# Reading a Helical Binder on a PLK1-like Surface

## The surface being covered

The binder covers a patch of neighbouring strands and loops on serine/threonine-protein kinase PLK1-like, a relative of a well-known regulator of cell division. The patch mixes exposed arginines, a tryptophan, greasy side chains and a few polar ones. Against it lies a 78-residue helical minibinder, which makes its contacts mainly through helix 1, helix 2 and the loop between them.

Both the structures and the verdicts here are computed, not measured: each effect on binding reflects how a structure prediction model scored the interface.

Target sequence: MKKITLLKYFRNYMSEHLLKAGANITPREGDELARLPYLRTWFRTRSAIILHLSNGTVQINFFQDHTKLILCPLMAAVTYIDEKRDFRTYRLSLLEEHGCCRELASRLRYARTMVDKLLSSRSACNRLKASS

Starting binder sequence: GPELTLEEAKEEFFQNAEEQVRLAKAEGEDPEDILEEIIEQVAEAFYPQLQQNYGMSEEEFEEFKEELRRRLEAVLAQ

Predicted starting complex, target first:
Amino acid sequence: MKKITLLKYFRNYMSEHLLKAGANITPREGDELARLPYLRTWFRTRSAIILHLSNGTVQINFFQDHTKLILCPLMAAVTYIDEKRDFRTYRLSLLEEHGCCRELASRLRYARTMVDKLLSSRSACNRLKASS
Amino acid sequence: GPELTLEEAKEEFFQNAEEQVRLAKAEGEDPEDILEEIIEQVAEAFYPQLQQNYGMSEEEFEEFKEELRRRLEAVLAQ
């Protein structure tokens, strides 16, 4: 049940990103804005570097074991790159239906904390810009 | 069009990266490892923006990474 709650978190994140983008899309404007993702913000923790791209993608590169986790709102998918550099991409709907292994679940829990930090930092930045 | 000139965008990136290395030193982490991760991962993620918005070539990007390394190494020496 906690894995289902965790995956609902990412479904909500991905859905809110797409809804916001969809509300602003005309066929021409939306297509142009989604051409090349670029780095919007980044930070590091003791465990990882976190990259937030302009298309809503979040990438987490873990220092200790060199694994990577990529959250992609546009594909509603999670890509996990393990220590052997094997790529596996999981549609979020399939993870919700079938669950995920312990290694992926632990990294997704960390990713939730990182997404919370990204969303909180944006809110704080907006308040500072408004006050000046 | 981009809000910043190329040199302003580079300087903002350099300052953010320098701050991360300073924090790593202050926290007792291995700042040399953080320096290498910034060059190998964060700068590489930044390049599409530099290429798309400013036309930076691959050769110019290598020069950018060399300058970044020099600046981060200077922070290590502090």

In the starting model, the binder's helices lie across the target's W42, I49 and F63, while its acidic residues face the target's R44 and R46. Each step below changes the running best, and the result is compared with it. Try to answer each question before reading on.

## The connecting loop and helix 1

Step 1. What happens if the loop residue E29 and the helix 2 residue I38 change together, as E29→K/I38→M?

Prediction: the pair is disfavored by the calculation, and the running best stays as it was. Before the change, the binder's E29 forms salt bridges with the target's R44 and R46, and I38 rests against the target's W42. The model gives no reliable placement for the variant, so its new contacts cannot be read. A likely contributor is charge, since lysine brings a positive group towards two arginines, but the share of I38→M is unknown.

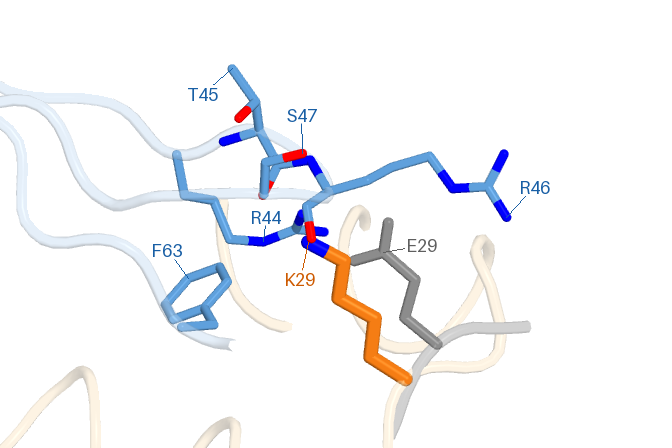
The binder mutation E29→K laid onto the earlier pose near the target's R44 and R46, with the old side chain gray, the new one orange and the target's residues blue. Each close-up shows one of several predicted models, with close polar atoms joined by dashes; the text follows the consensus of the predictions, so the two can differ.

Step 2. Helix 1 now takes two mutations, F13→L/Q20→Y. Does a larger aromatic at position 20 help?

Prediction: the effect is strongly negative, and the change is dropped. In the running best, F13 only grazes the target's W42, while Q20 lies against it. No trustworthy pose emerges for the variant. Tyrosine is bulkier than glutamine, so crowding is one possible reason, though F13→L may matter as much.

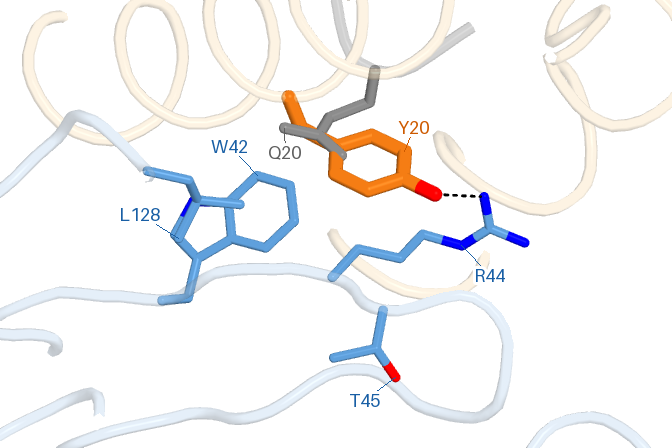
The binder mutation Q20→Y beside the target's W42 and R44.

## The end of helix 2 and the arginine edge

Step 3. Two glutamines near the end of helix 2 are replaced: Q49→K/Q52→Y. Is this a gain or a loss?

Prediction: the pair is expected to stabilize the complex by a large margin, and both mutations are carried forward. K49 keeps the contact Q49 had with the target's Y38. Y52 settles on no lasting partner, much as Q52 had only a marginal touch on L36. Elsewhere, the binder's Q20 gains a hydrogen bond to R44, E37 one to N61 and Q41 one to Q59, while E29 loses its salt bridge with R44 but keeps the one with R46. The two new side chains do not themselves account for so large a change.

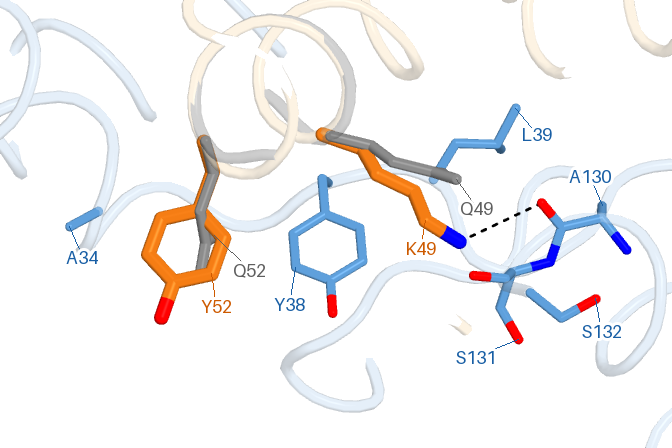
The binder mutations Q49→K/Q52→Y with the old binder laid onto the new pose, near the target's Y38 and L39.

Step 4. Four mutations arrive at once, A24→N/E29→Q/E44→D/F46→W: one in helix 1, one in the loop and two in helix 2. Can added contacts pay for an altered loop?

Prediction: the set is expected to bind more weakly, so the running best is kept. Some contacts do appear: N24 and Q29 each hydrogen-bond to the target's R44, and W46 lies against L39. Position 44 touches nothing before or after. Against this, E29's salt bridge with R46 goes, as do Q20's hydrogen bond to R44, Q41's to Q59 and V42's contact with L51. Glutamine carries no charge, so a weaker pull on the arginines may be part of the cost.

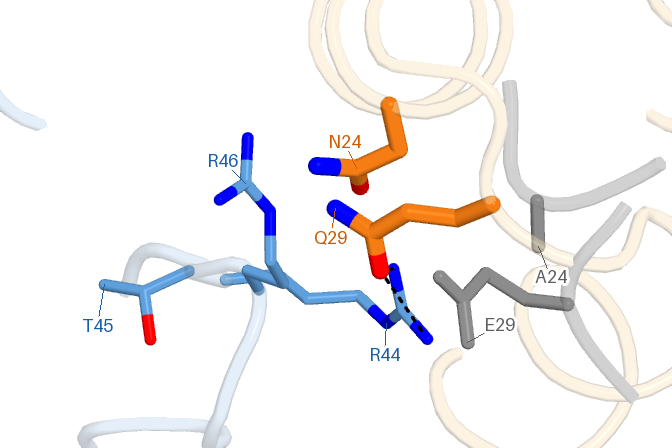
The binder mutations A24→N and E29→Q near the target's R44 and R46.

Step 5. What follows from E12→H/Y52→V, one mutation early in helix 1 and one late in helix 2?

Prediction: strongly deleterious, and not kept. Neither E12 nor Y52 holds a lasting contact with the target in this version of the running best, and the variant has no dependable pose to compare. The contacts therefore do not explain the loss.

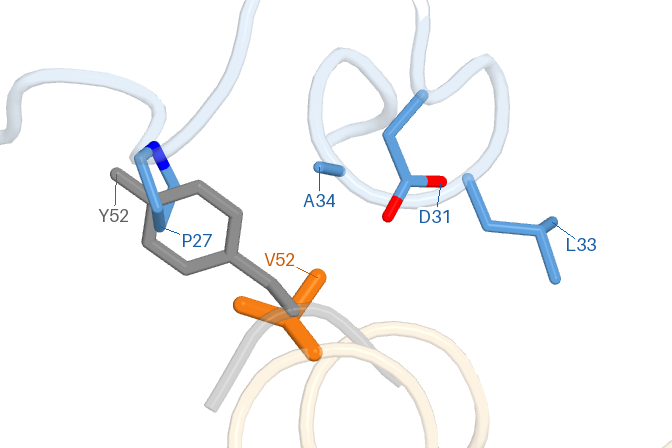
The binder mutation Y52→V near the target's L33 and A34.

## Around the target's tryptophan

Step 6. Consider N16→R/Q20→N/F46→K/R70→Q, with two mutations in helix 1, one in helix 2 and one in helix 3. Which way does this set go?

Prediction: the complex is favored by the calculation, and all four mutations join the running best. N16 merely brushed the target's W42; R16 lies against it and its side chain hydrogen-bonds to the W42 backbone. N20 keeps Q20's contact with W42 and its hydrogen bond to R44, and also rests against R44. Position 46 still has only a slight touch on L39, and position 70 has no contact. Arginine's greater length probably helps it reach W42, but no variant separates the four effects.

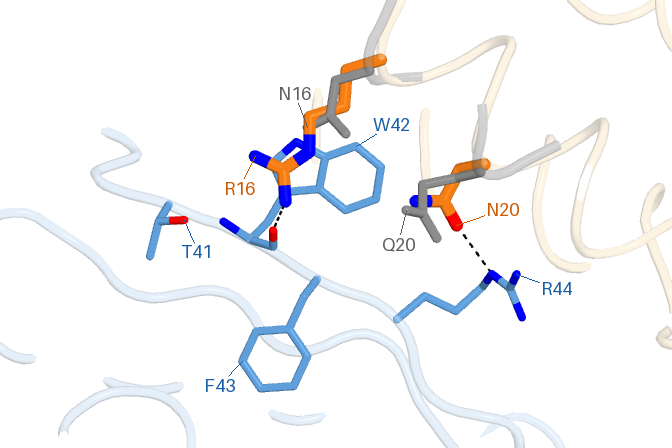
The binder mutations N16→R and Q20→N near the target's W42 and R44.

Step 7. Now F13→W/N20→W in helix 1 is joined by K49→D/Y52→E in helix 2. Do two tryptophans near another tryptophan pay off?

Prediction: far weaker binding is expected, and the set is discarded. The running best has N20 against the target's W42 and R44, with a hydrogen bond to R44. K49 touches Y38, and Y52 now lies against R35 and hydrogen-bonds to the backbone of L36. F13 makes only a light touch on W42. The variant's pose is too uncertain to show what replaces these. Tryptophan is far larger than asparagine, which may not suit position 20, but four changes came together.

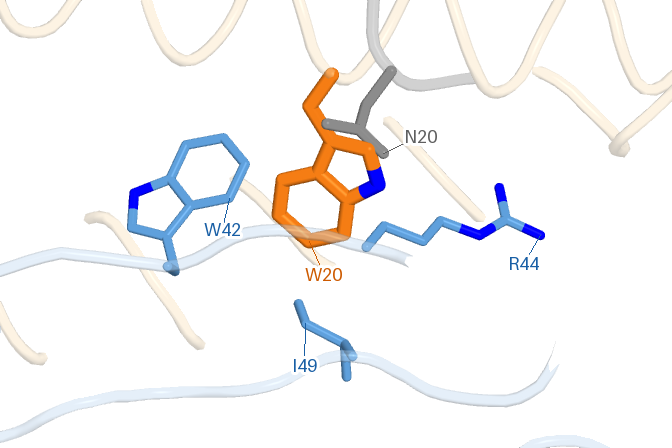
The binder mutation N20→W near the target's W42, R44 and I49.

Step 8. What about F13→E/A24→L in helix 1 with A45→K/Y52→V in helix 2?

Prediction: a large destabilization, so the running best is unchanged. A45 sits against the target's L39, and the two backbones share a hydrogen bond. Y52 contributes its contacts with R35 and L36, while F13 and A24 just skim W42 and R44. None of this can be traced in the variant, which lacks a reliable pose. Lysine is much larger than alanine and charged, which may be awkward against a leucine.

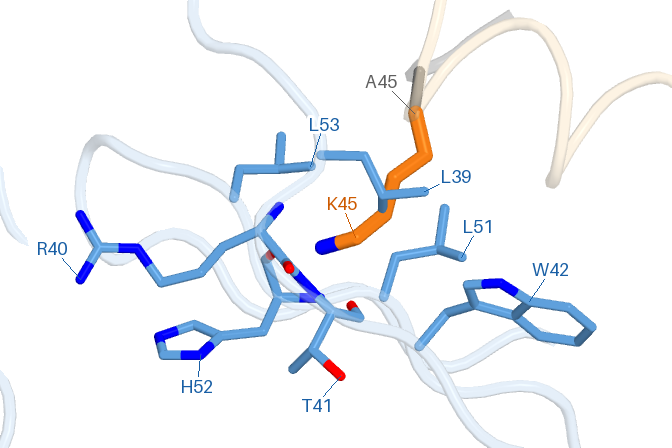
The binder mutation A45→K laid onto the earlier pose, near the target's L39 and its neighbours.

## The polar N61 side and the L39 contact

Step 9. The mutations N20→L/E27→D in helix 1 come with E37→K/A45→E in helix 2. Is the interface tolerant here?

Prediction: the effect is strongly negative, and nothing is carried forward. Four contacting residues change at once. N20 and E27 both engage the target's R44, E27 through a salt bridge; E37 touches I49 and F63 and hydrogen-bonds to N61; A45 meets L39. The model cannot place the variant with confidence. Leucine's side chain cannot replace N20's hydrogen bond, a plausible part of a loss that cannot be divided up.

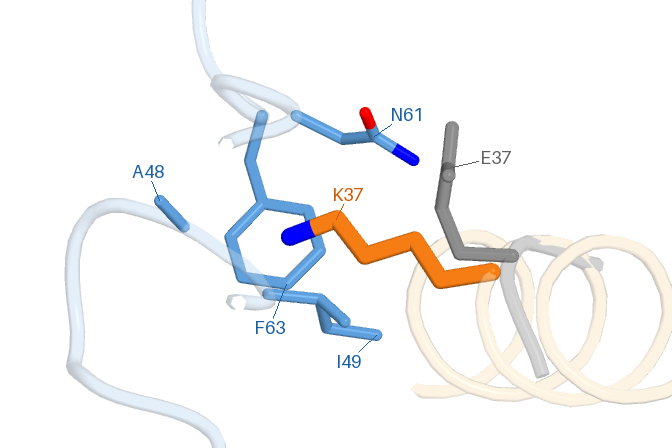
The binder mutation E37→K laid onto the earlier pose, near the target's I49, N61 and F63.

Step 10. Would other side chains serve at similar places: R16→Q/N20→Q in helix 1 and E37→Y/A45→V in helix 2?

Prediction: much weaker binding, and the running best stands. These residues link the binder to the target's W42, R44, I49, F63, N61 and L39, and no dependable pose shows whether any link survives. Glutamine is shorter than arginine, so R16's hold on the W42 backbone may be lost. Q20 did appear in earlier, well-placed designs, so it need not be the culprit.

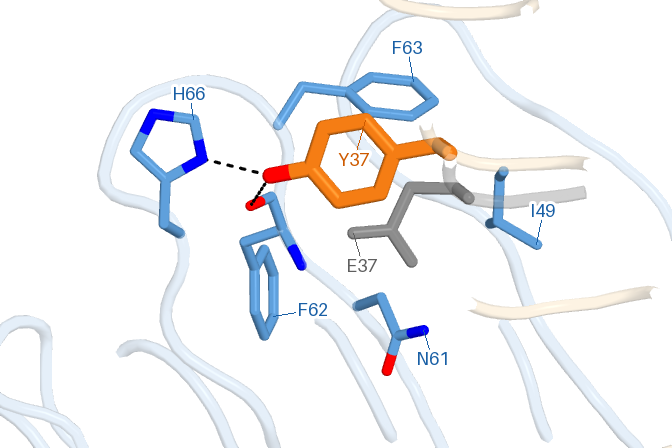
The binder mutation E37→Y near the target's I49, N61 and F63.

## The helix 2 core and its surroundings

Step 11. Two trims in helix 2: E32→D/I38→A. How much can a smaller side chain matter?

Prediction: strongly disfavored, and rejected. E32 has no lasting target contact, whereas I38 lies against the target's W42. The variant's pose is unreliable. Alanine offers far less greasy surface to the tryptophan than isoleucine does, which is a reasonable but unisolated explanation.

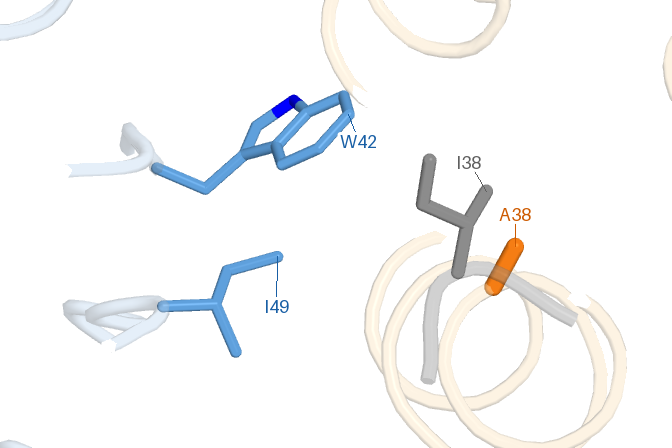
The binder mutation I38→A near the target's W42 and I49.

Step 12. Next come D30→E in the connecting loop and Q51→I near the end of helix 2. Can residues that do not touch the target affect the score?

Prediction: beneficial, and both mutations are carried forward. Neither position contacts the target before or after. Elsewhere, N20's backbone gains a hydrogen bond to R44, E29 regains a salt bridge with R44, and Q41 gains a hydrogen bond to N61, while E27 loses its salt bridge with R44. The contacts do not show how the two mutations bring this about.

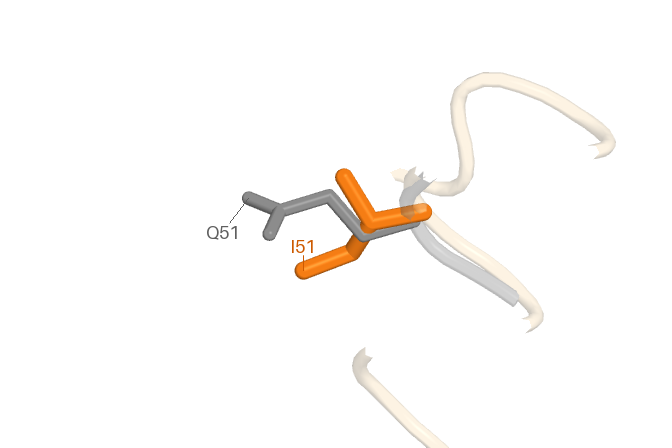
The binder mutation Q51→I, with no target residue close enough to be drawn.

Step 13. What if R16→W in helix 1 is paired with E37→M in helix 2?

Prediction: the pair is expected to destabilize the complex greatly, so the running best remains. R16 holds the target's W42 by side-chain contact and a hydrogen bond to its backbone; E37 touches I49 and hydrogen-bonds to N61. Without a trustworthy variant pose, replacements cannot be seen. Methionine is a poor substitute for glutamate's polar group, which may explain some of the loss.

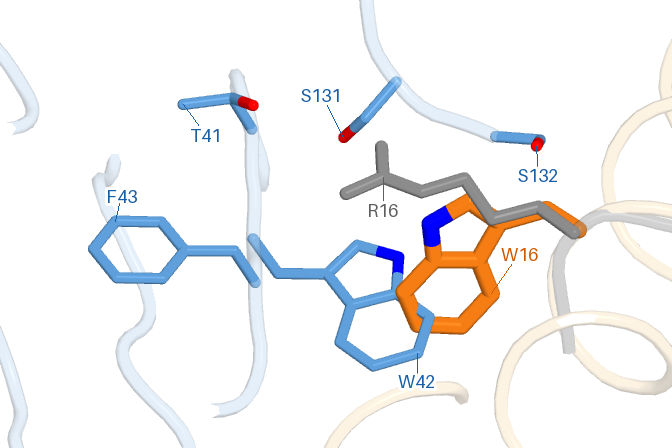
The binder mutation R16→W laid onto the earlier pose, near the target's W42.

Step 14. In helix 2, V42→W adds bulk while P48→A removes it. Does the exchange balance?

Prediction: it does not; binding is expected to be much weaker, and the change is dropped. V42 rests on the target's W42, and P48 sits against L36, P37 and Y38. The variant has no clear pose. Alanine is smaller than proline and may fill the site by the loop less well, though the tryptophan could equally be at fault.

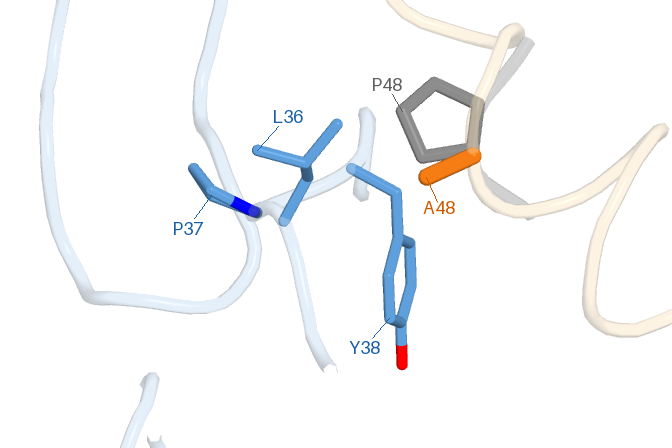
The binder mutation P48→A laid onto the earlier pose, near the target's L36, P37 and Y38.

Step 15. Is a greasy side chain enough at position 16? The step pairs R16→I in helix 1 with K46→R in helix 2.

Prediction: the effect is strongly deleterious, and the running best is retained. R16 makes both its contact and its hydrogen bond at the target's W42, while K46 is only marginally near L39. No reliable pose exists for the variant. Isoleucine's side chain cannot form that hydrogen bond, a likely factor, though K46→R was not tested apart.

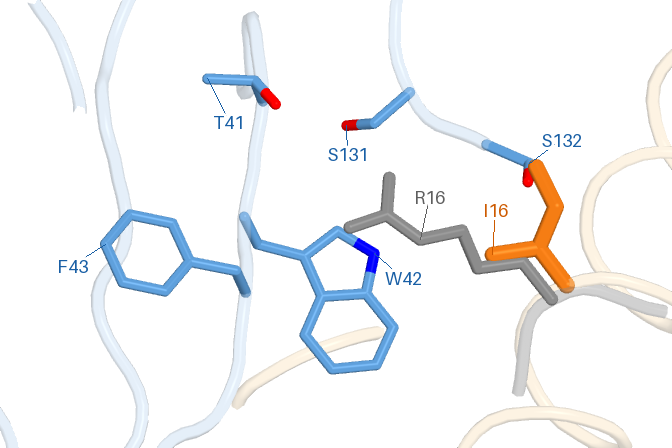
The binder mutation R16→I laid onto the earlier pose, near the target's W42.

Step 16. How do E12→S/L23→W in helix 1 and I34→W/A45→Q in helix 2 fare together?

Prediction: a large negative effect, with no change to the running best. I34 lies against the target's R44 and F63, and A45 meets L39 through its side chain and backbone. L23 only skims R44, and E12 makes no lasting contact. The variant's pose is not dependable. Added bulk at three of the four positions may strain the fit, but the blame cannot be assigned.

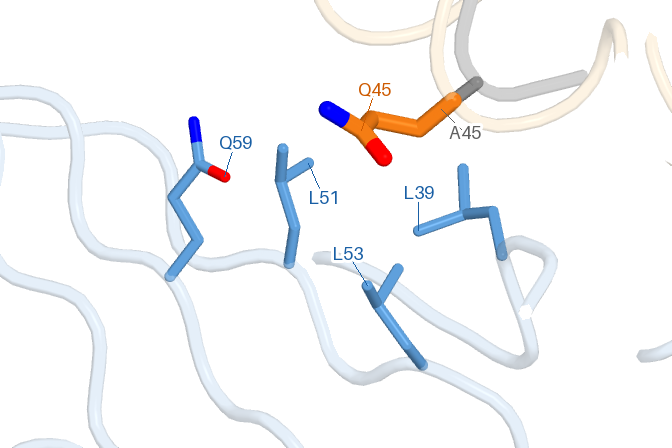
The binder mutation A45→Q near the target's L39, L51, L53 and Q59.

## The lightly touching positions and the helix 2 end

Step 17. Two threonines enter helix 1, as E12→T/A17→T. Are these mild changes?

Prediction: not by this calculation, which strongly disfavors them, and they are set aside. E12 has no lasting contact and A17 has only a faint one with the target's W42. With no reliable variant pose, the contacts leave the size of the loss unexplained.

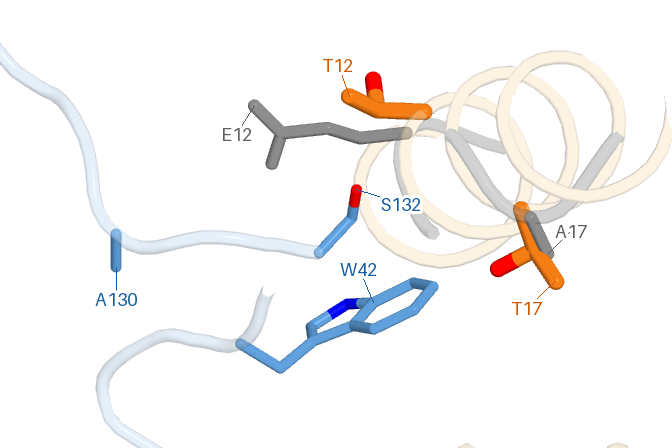
The binder mutations E12→T/A17→T laid onto the earlier pose, near the target's W42.

Step 18. What is predicted for F13→H in helix 1 with K46→Q in helix 2?

Prediction: far weaker binding, so the running best stays. Both original residues sit at the margin, F13 by the target's W42 and K46 by L39. The variant cannot be placed confidently, and such slight contacts do not explain the loss.

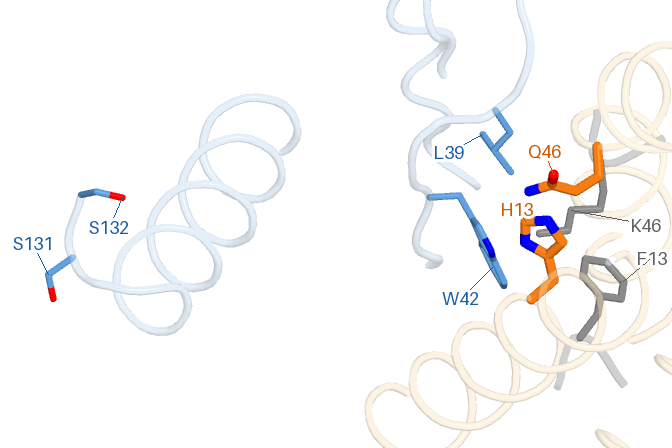
The binder mutations F13→H and K46→Q near the target's W42 and L39.

Step 19. Finally, can leucine serve twice at the end of helix 2, as K49→L/Y52→L?

Prediction: the complex is expected to be strongly destabilized, and the pair is not kept. K49 touches the target's Y38; Y52 lies against R35 and Y38, and its side chain hydrogen-bonds to the backbone of L36. The variant's pose is unreliable. Leucine's side chain cannot form Y52's hydrogen bond, which may be one reason.

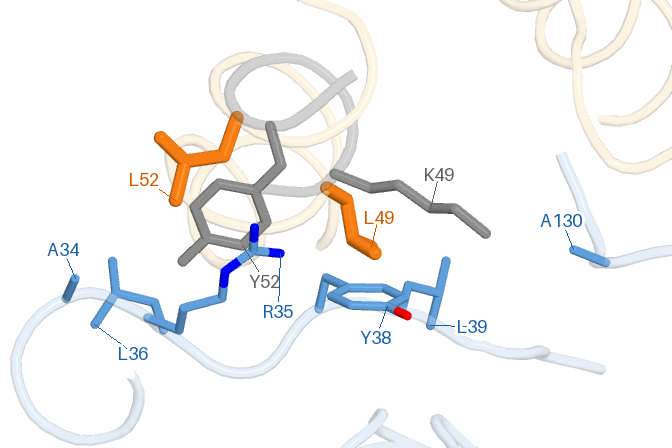
The binder mutations K49→L/Y52→L laid onto the earlier pose, near the target's R35, L36 and Y38.

## The best design and what the surface wants

The overall best is the design reached at step 12. It differs from the start by N16→R, Q20→N, D30→E, F46→K, Q49→K, Q51→I, Q52→Y and R70→Q, and is predicted to bind far more tightly than the start.

Final binder sequence: GPELTLEEAKEEFFQRAEENVRLAKAEGEEPEDILEEIIEQVAEAKYPKLIYNYGMSEEEFEEFKEELRQRLEAVLAQ

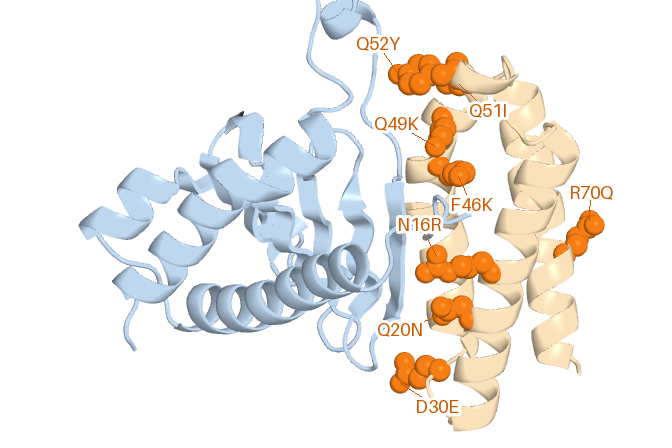
The whole final complex, with the target pale blue, the binder pale orange and the side chains that differ from the start shown as orange spheres.

Every step changed at least two residues, so these lessons are what the predictions favor, not proven single effects.

Around the target's W42, the predictions favor a long side chain that can hydrogen-bond at position 16, where arginine does well and the sets bringing glutamine, tryptophan or isoleucine all lose heavily. They favor compact, polar asparagine at 20, and greasy, mid-sized isoleucine at 38 and valine at 42. Sets that put tyrosine, tryptophan or leucine at 20, or alanine at 38, score far worse.

Facing the target's R44 and R46, keep the acid at 29; both sets that replaced it, with lysine or glutamine, are disfavored. Near N61, glutamate at 37 is favored over lysine, tyrosine or methionine.

At L39, keep alanine at 45: sets with lysine, glutamate, valine or glutamine there all fail. By the loop from R35 to Y38, the favored choices are proline at 48, lysine at 49 and tyrosine at 52; valine, glutamate and leucine at 52 all appear in losing sets.

Finally, be wary of positions that look idle. Every set that altered E12 or F13 is predicted to bind much more weakly, for reasons the contacts do not reveal, while the change at positions 30 and 51, also away from the target, is predicted to help.